Designing a minibinder against Staphylococcus aureus heme oxygenase

The target is heme oxygenase (staphylobilin-producing) 1 from Staphylococcus aureus.

Target sequence: MKFMAENRLTLTKGTAKDIIERFYTRHGIETLEGFDGMFVTQTLEQEDFDEVKILTVWKSKQAFTDWLKSDVFKAAHKHVRSKNEDESSPIINNKVITYDIGYSYMK

Starting binder sequence: SREERLERIKNKAFEIVRKIMRKGNPSPEEADLLGDANGLAWALLYVMQATGDEEFSEKLEKKIRKTLRKIGRKFYGTEDIDELLKKL

Predicted starting complex, target first:
């Protein structure tokens, strides 16, 4: 069954754009056979903080697990921001939620 | 508990990476090791929250500790992770 993982980020207000831009390059995730796509969304109508969801779609839960073990994952998450950025990460909190995809269609 | 231990080392890794980057100007070698620690911490976060794979999470914990000890030894004069945190 197809699988989706959500990494839900609670962010310092006003920082969602910077976080979303980090995903424009995908960093090799698109090369994985079991990877089917991704969405990086900003939740609308938030007042006190920003919320971004990184949604990745996979052919199976095993494909997602294989990504976590891969050199692709390591390389993608190896980059750290320089000192010239805010000293604290804009990420206040995160939560990973997983889904079995019962149906999908994309035109 | 095992979950608390894993959560603590994951958080220590993120904190160490953040503090060293905040001080600025890590050498290429130090930046490379910080990137390793950062990536391993993200993997552990995903495993703990998404899959709960105990064997893989323990392997990640060992790799995180090894990487953090290496940073401490090479750049801060200590292989003790908590001493490293105190120095930062």
């Amino acid at each position: 069954m197809k699988f989706m993982a959500e990494n839900r980020l609670t962010l310092t207000k006003g920082t969602a754009k910077d976080i979303i831009e980090r995903f424009y390059t995908r960093h090799g995730i698109e090369t994985l056979e079991g990877f089917d796509g991704m969405f990086v969304t900003q939740t609308l109508e938030q007042e006190d903080f920003d919320e971004v969801k990184i949604l990745t779609v996979w052919k199976s839960k095993q494909a997602f697990t294989d990504w976590l073990k891969s050199d692709v994952f390591k390389a993608a998450h190896k980059h750290v921001r320089s000192k010239n950025e805010d000293e604290s990460s804009p990420i206040i909190n995160n939560k990973v939620i997983t889904y079995d995809i019962g149906y999908s269609y994309m035109k | 508990s095992r979950e608390e231990r894993l959560e603590r080392i994951k958080n220590k890794a993120f904190e160490i990476v953040r503090k060293i980057m905040r001080k600025g100007n890590p050498s290429p070698e130090e930046a490379d090791l910080l990137g390793d620690a950062n990536g391993l911490a993200w993997a552990l976060l995903y495993v703990m929250q998404a899959t709960g794979d105990e064997e893989f999470s323990e392997k990640l914990e060992k790799k995180i500790r090894k990487t953090l000890r290496k940073i401490g030894r090479k750049f801060y004069g200590t292989e003790d992770i908590d001493e490293l945190l105190k120095k930062l």

All structures and binding outcomes here are computed predictions, not measurements.

The first mutant carries R22K in the binder's helix 1, where the arginine rests against target E87. What happens to predicted binding is that it stays put. The lysine only grazes target K83 and D86, so the E87 contact seems dispensable. The starting sequence remains the working design.

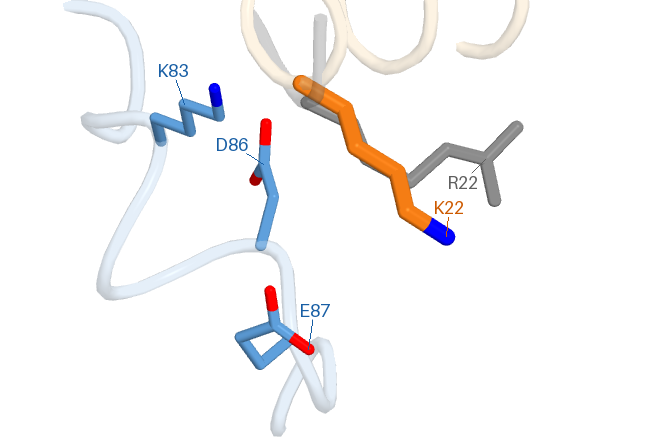
R22K near target K83, D86 and E87, with the old side chain gray, the new one orange and target residues blue. The close-ups each come from a single predicted structure, whose polar contacts are dashed; only those that persist from model to model count as bonds in the text.

R22Q replaces the same arginine, against target E87, with a neutral amide. Here the mutation keeps modelled binding steady. The glutamine still touches E87 and hydrogen-bonds to it through its own backbone, suggesting that positive charge is not needed. R22 stays.

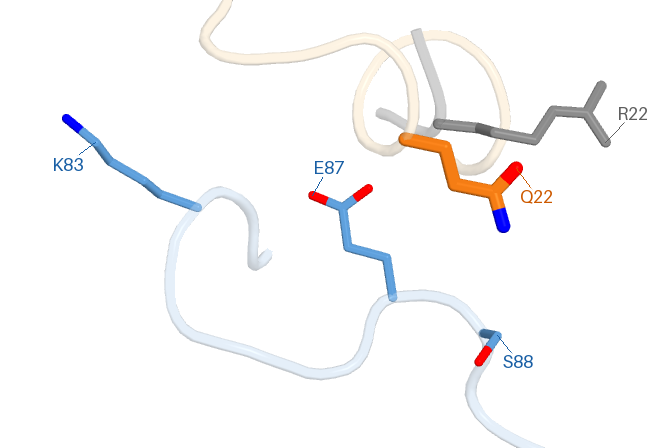
R22Q with target K83, E87 and S88.

G35W puts tryptophan in helix 2, where the glycine lightly brushes target H77, K78 and V80. What it produces is weaker predicted binding, and it is dropped. The tryptophan lies against target K78 and hydrogen-bonds to its backbone, but binder D32 and D36 both lose their salt bridges to that lysine. The ring probably crowds out these charge pairs.

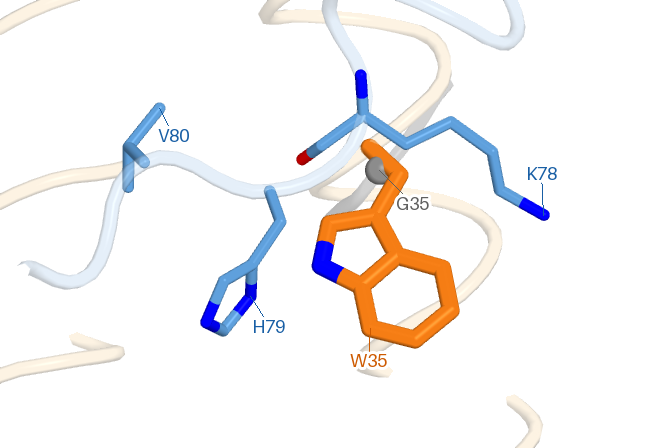
G35W with target K78, H79 and V80.

The next mutant pairs R22K with A43W; the arginine touches target E87 and the alanine target F73. The computed consequence for complex formation is no real difference, and neither is kept. K22 forms a salt bridge with target E87, and W43 spreads over target L68, K69, F73 and K74. Binder W42 and F56 lose contacts on that same patch, so the new ring may just be trading places with them.

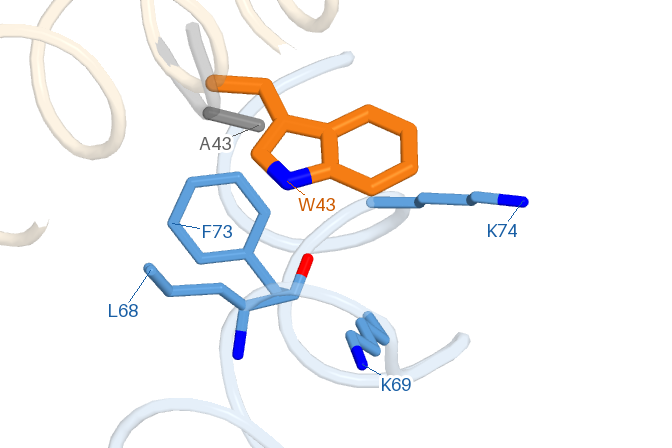
A43W with target L68, K69, F73 and K74.

G39Y and A43K are tried together, replacing a glycine that shares a backbone hydrogen bond with target H77 and the alanine against target F73. Binding rises sharply, per the model, and this becomes the working design. Y39 keeps the backbone bond and lies against target F73, K74, H77 and K78, while K43 still meets F73. The ring likely covers surface that glycine left bare, though this mutant alone cannot divide the credit.

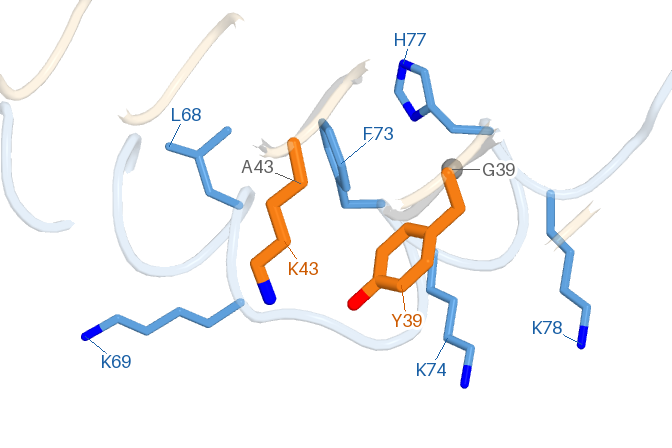
G39Y and A43K with target F73, K74, H77 and K78.

K19R, D36E and T51L come together. K19 has no steady partner, D36 forms a salt bridge with target K78, and T51 skims target T65 and L68. Under these mutations, predicted affinity goes far down, and all are discarded. The binder can no longer be placed reliably on the target, so contacts cannot explain the loss.

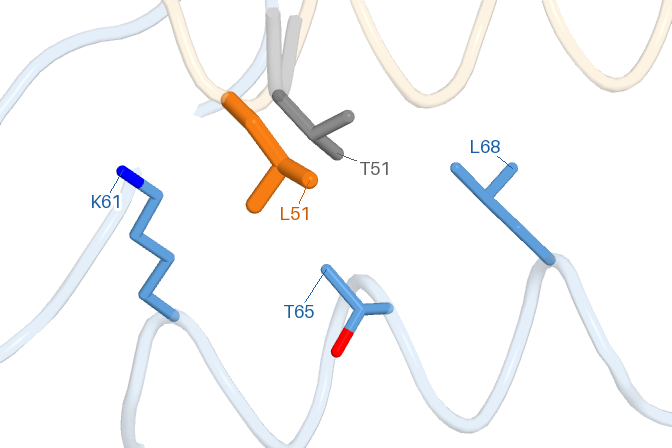
T51L with target K61, T65 and L68.

Another mutant combines R22K, P26A and A31E. R22 now forms a salt bridge with target E87, while P26, in a loop, and A31, in helix 2, have no lasting target contact. What happens to predicted binding is that it goes up, and all three enter the working design. K22 only grazes target E85 and D86, and A26 stays clear, but E31 gains a salt bridge with target R81. That charge pair is a plausible cause, although it is not isolated.

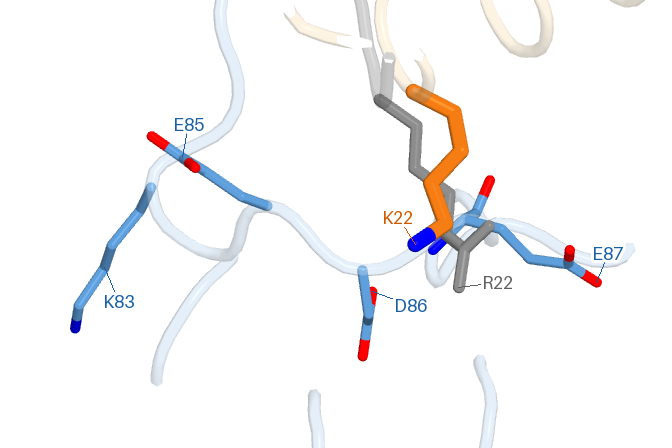
R22K with target K83, E85, D86 and E87.

D36E and Y39R alter the aspartate paired with target K78 and the tyrosine lying on target K74 and H77. Here the mutations lower modelled binding greatly and are rejected. E36 hardly reaches K78, and R39 brings a positive charge close to target K74. Repulsion, the missing ring and the broken salt bridge may all contribute.

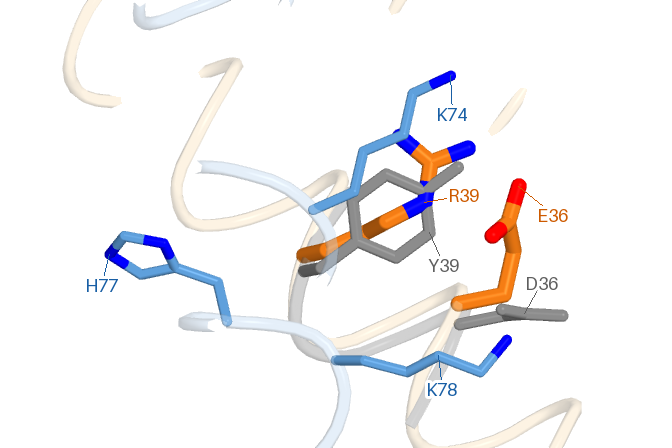
Y39R and D36E with target K74, H77 and K78.

L34V shortens a helix 2 leucine that just reaches target V80. What it produces is essentially unaltered predicted binding. The valine makes the same marginal contact, which suggests that the position contributes little to the interface. L34 stays.

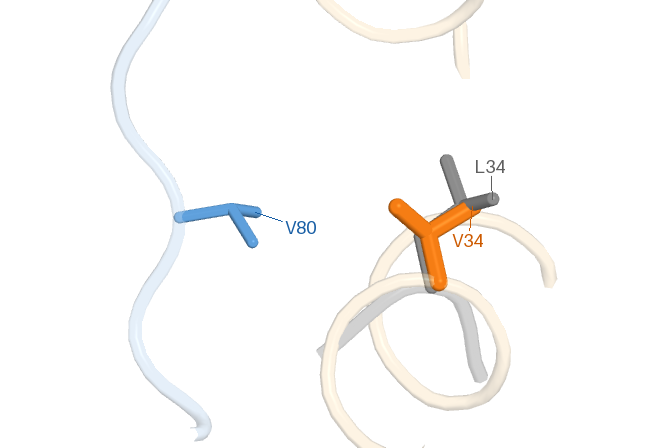
L34V with target V80.

G35E and Y39E put acids in place of the glycine near target H77, K78 and V80 and the tyrosine on target K74 and H77. The computed consequence for complex formation is a large loss, so neither is kept. Both glutamates touch target K78 without forming a salt bridge, and binder D32 loses its own bridge to it. Opposite charge alone seems insufficient beside these lysines, though either mutation could be responsible.

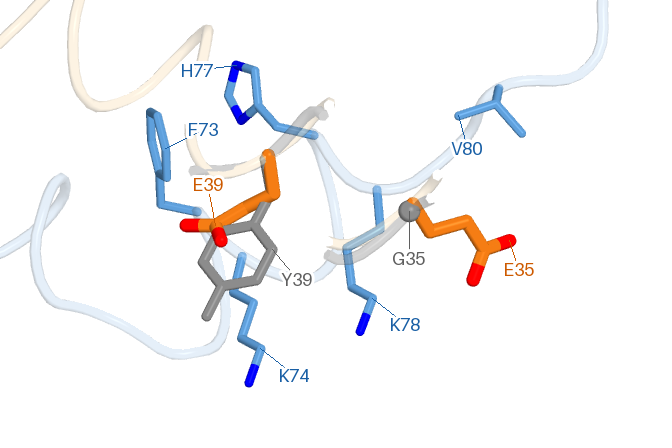
Y39E and G35E with target K74, H77, K78 and V80.

K22R and K43A restore two starting residues. K22 skims target E85 and D86, while K43 touches target F73 and hydrogen-bonds to the backbone of target L68. Binding holds steady, per the model, and the working design keeps both lysines. R22 brushes target K83 and E87, and A43 retains the F73 contact without the hydrogen bond. Since K43 looks dispensable, G39Y probably supplies most of the large gain the two make together.

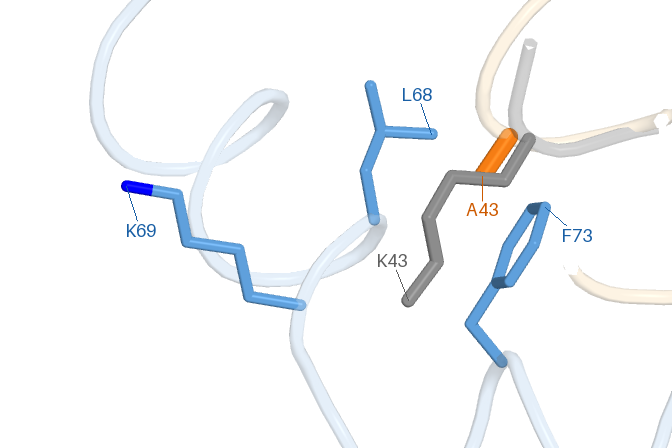
K43A with target L68, K69 and F73.

K22Y swaps the lysine at the edge of target E85 and D86 for an aromatic ring. Under K22Y, expected affinity holds steady, and K22 stays. The tyrosine settles against target N84, D86 and E87, but binder V17 leaves target V80 and binder E31 loses its salt bridge with target R81. The gains and losses may cancel.

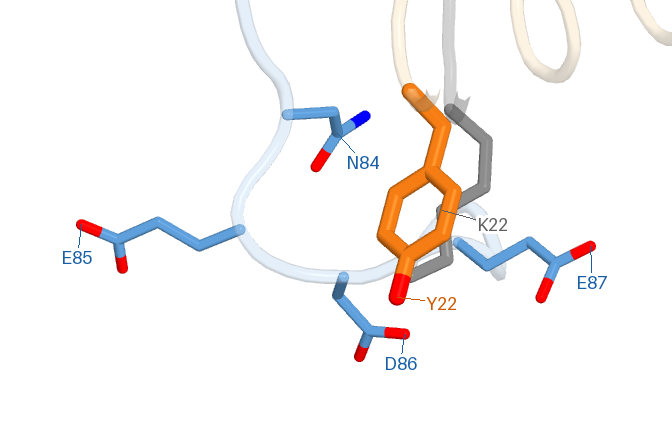
K22Y with target N84, E85, D86 and E87.

G35D and D36E change the glycine beside target H77, K78 and V80 and the aspartate paired with K78. What happens to predicted binding is that it falls steeply, and both are dropped. D35 presses on target K78 and hydrogen-bonds to the backbone of target V80. E36 keeps a salt bridge with K78, but binder D32 loses its own, again pointing to interference from a side chain at position 35.

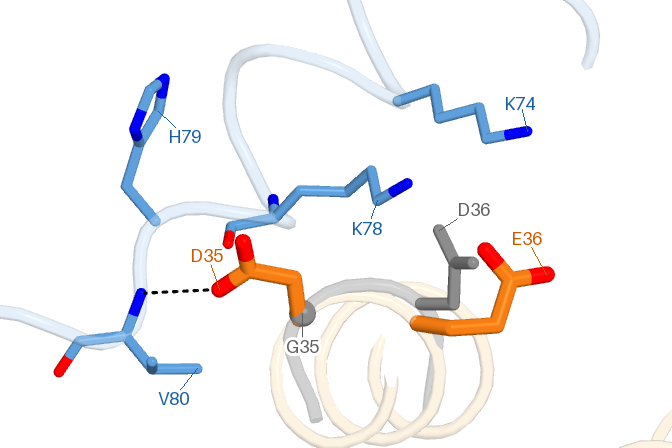
G35D and D36E with target K74, K78, H79 and V80.

G35D is next paired with K22R, replacing the same glycine and the lysine near target E85 and D86. Here the pair lowers computed binding greatly and is rejected. R22 merely brushes target S88, while D35 again sits on target K78 and binder D32 again loses its salt bridge. A large loss thus occurs without D36E, which implicates G35D.

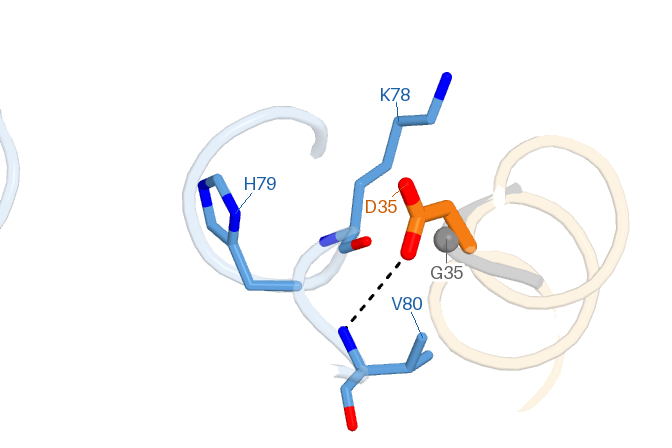
G35D with target K78, H79 and V80.

K22R alone changes only the lysine that skims target E85 and D86. What it produces is practically unaltered predicted binding, so K22 stays. The arginine takes over a contact with target S88 from binder R18. This result points to G35D as the cause of the preceding loss, and to A31E or P26A as the source of the earlier gain shared with R22K.

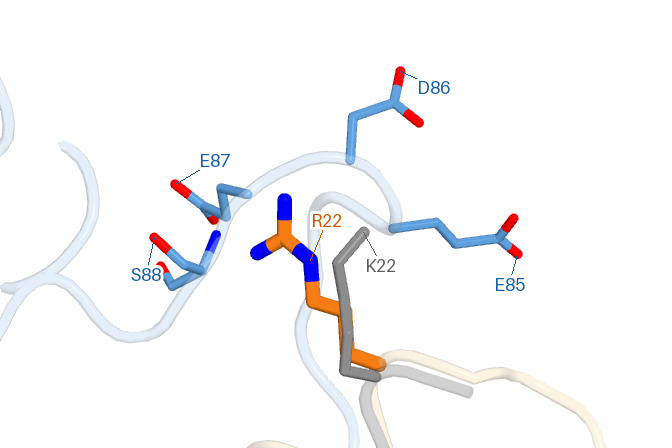
K22R with target E85, D86, E87 and S88.

F56A removes a helix 3 ring that leans on target K69. The modelled consequence for complex formation is a slight gain, and the mutation joins the working design. A56 has no steady target contact, but binder Y39 regains target F73 and binder K10 hydrogen-bonds to target N94. Removing the ring may let the binder settle a little differently, though the local contacts do not explain the gain.

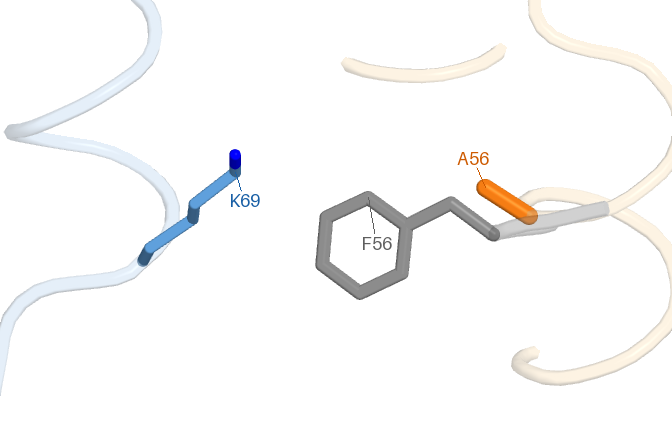
F56A with target K69.

The best design overall carries R22K, P26A, A31E, G39Y, A43K and F56A. It is predicted to bind far better than the start, with a confidently modelled interface.

Final binder sequence: SREERLERIKNKAFEIVRKIMKKGNASPEEEDLLGDANYLAWKLLYVMQATGDEEASEKLEKKIRKTLRKIGRKFYGTEDIDELLKKL

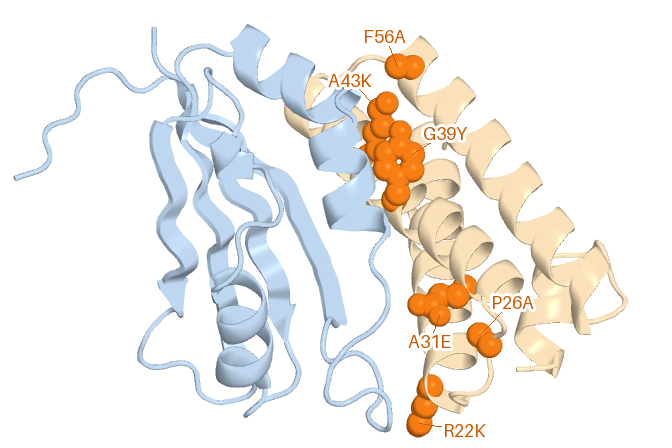
The whole final complex, with the target pale blue, the binder pale orange and side chains that differ from the start as orange spheres.

The predictions favor an interface carried by the binder's helix 2. They prefer tyrosine at position 39, lying across target F73, K74, H77 and K78, and glycine at 35, which appears to leave room for binder D32 and D36 to pair with K78. Glutamate at 31, facing target R81, probably helps.

Further along that helix, the favored design places W42 on target H77 and I91, L45 and Q49 on target V96, and Y46 among target F64, W67, L68 and F73. Binder N38 hydrogen-bonds to the backbone of target H77, and the hydrophobic V17 and M21 of helix 1 cover target V80. These positions are never mutated, so their importance is inferred from contacts alone.

The predictions tolerate arginine, lysine, glutamine or tyrosine at binder position 22, leucine or valine at 34, and alanine, lysine or tryptophan at 43, and they slightly prefer alanine to phenylalanine at 56. They argue against bulky or acidic side chains at 35. They also disfavor every mutant with a charged residue at 39 or glutamate at 36, although those mutations appear only alongside others.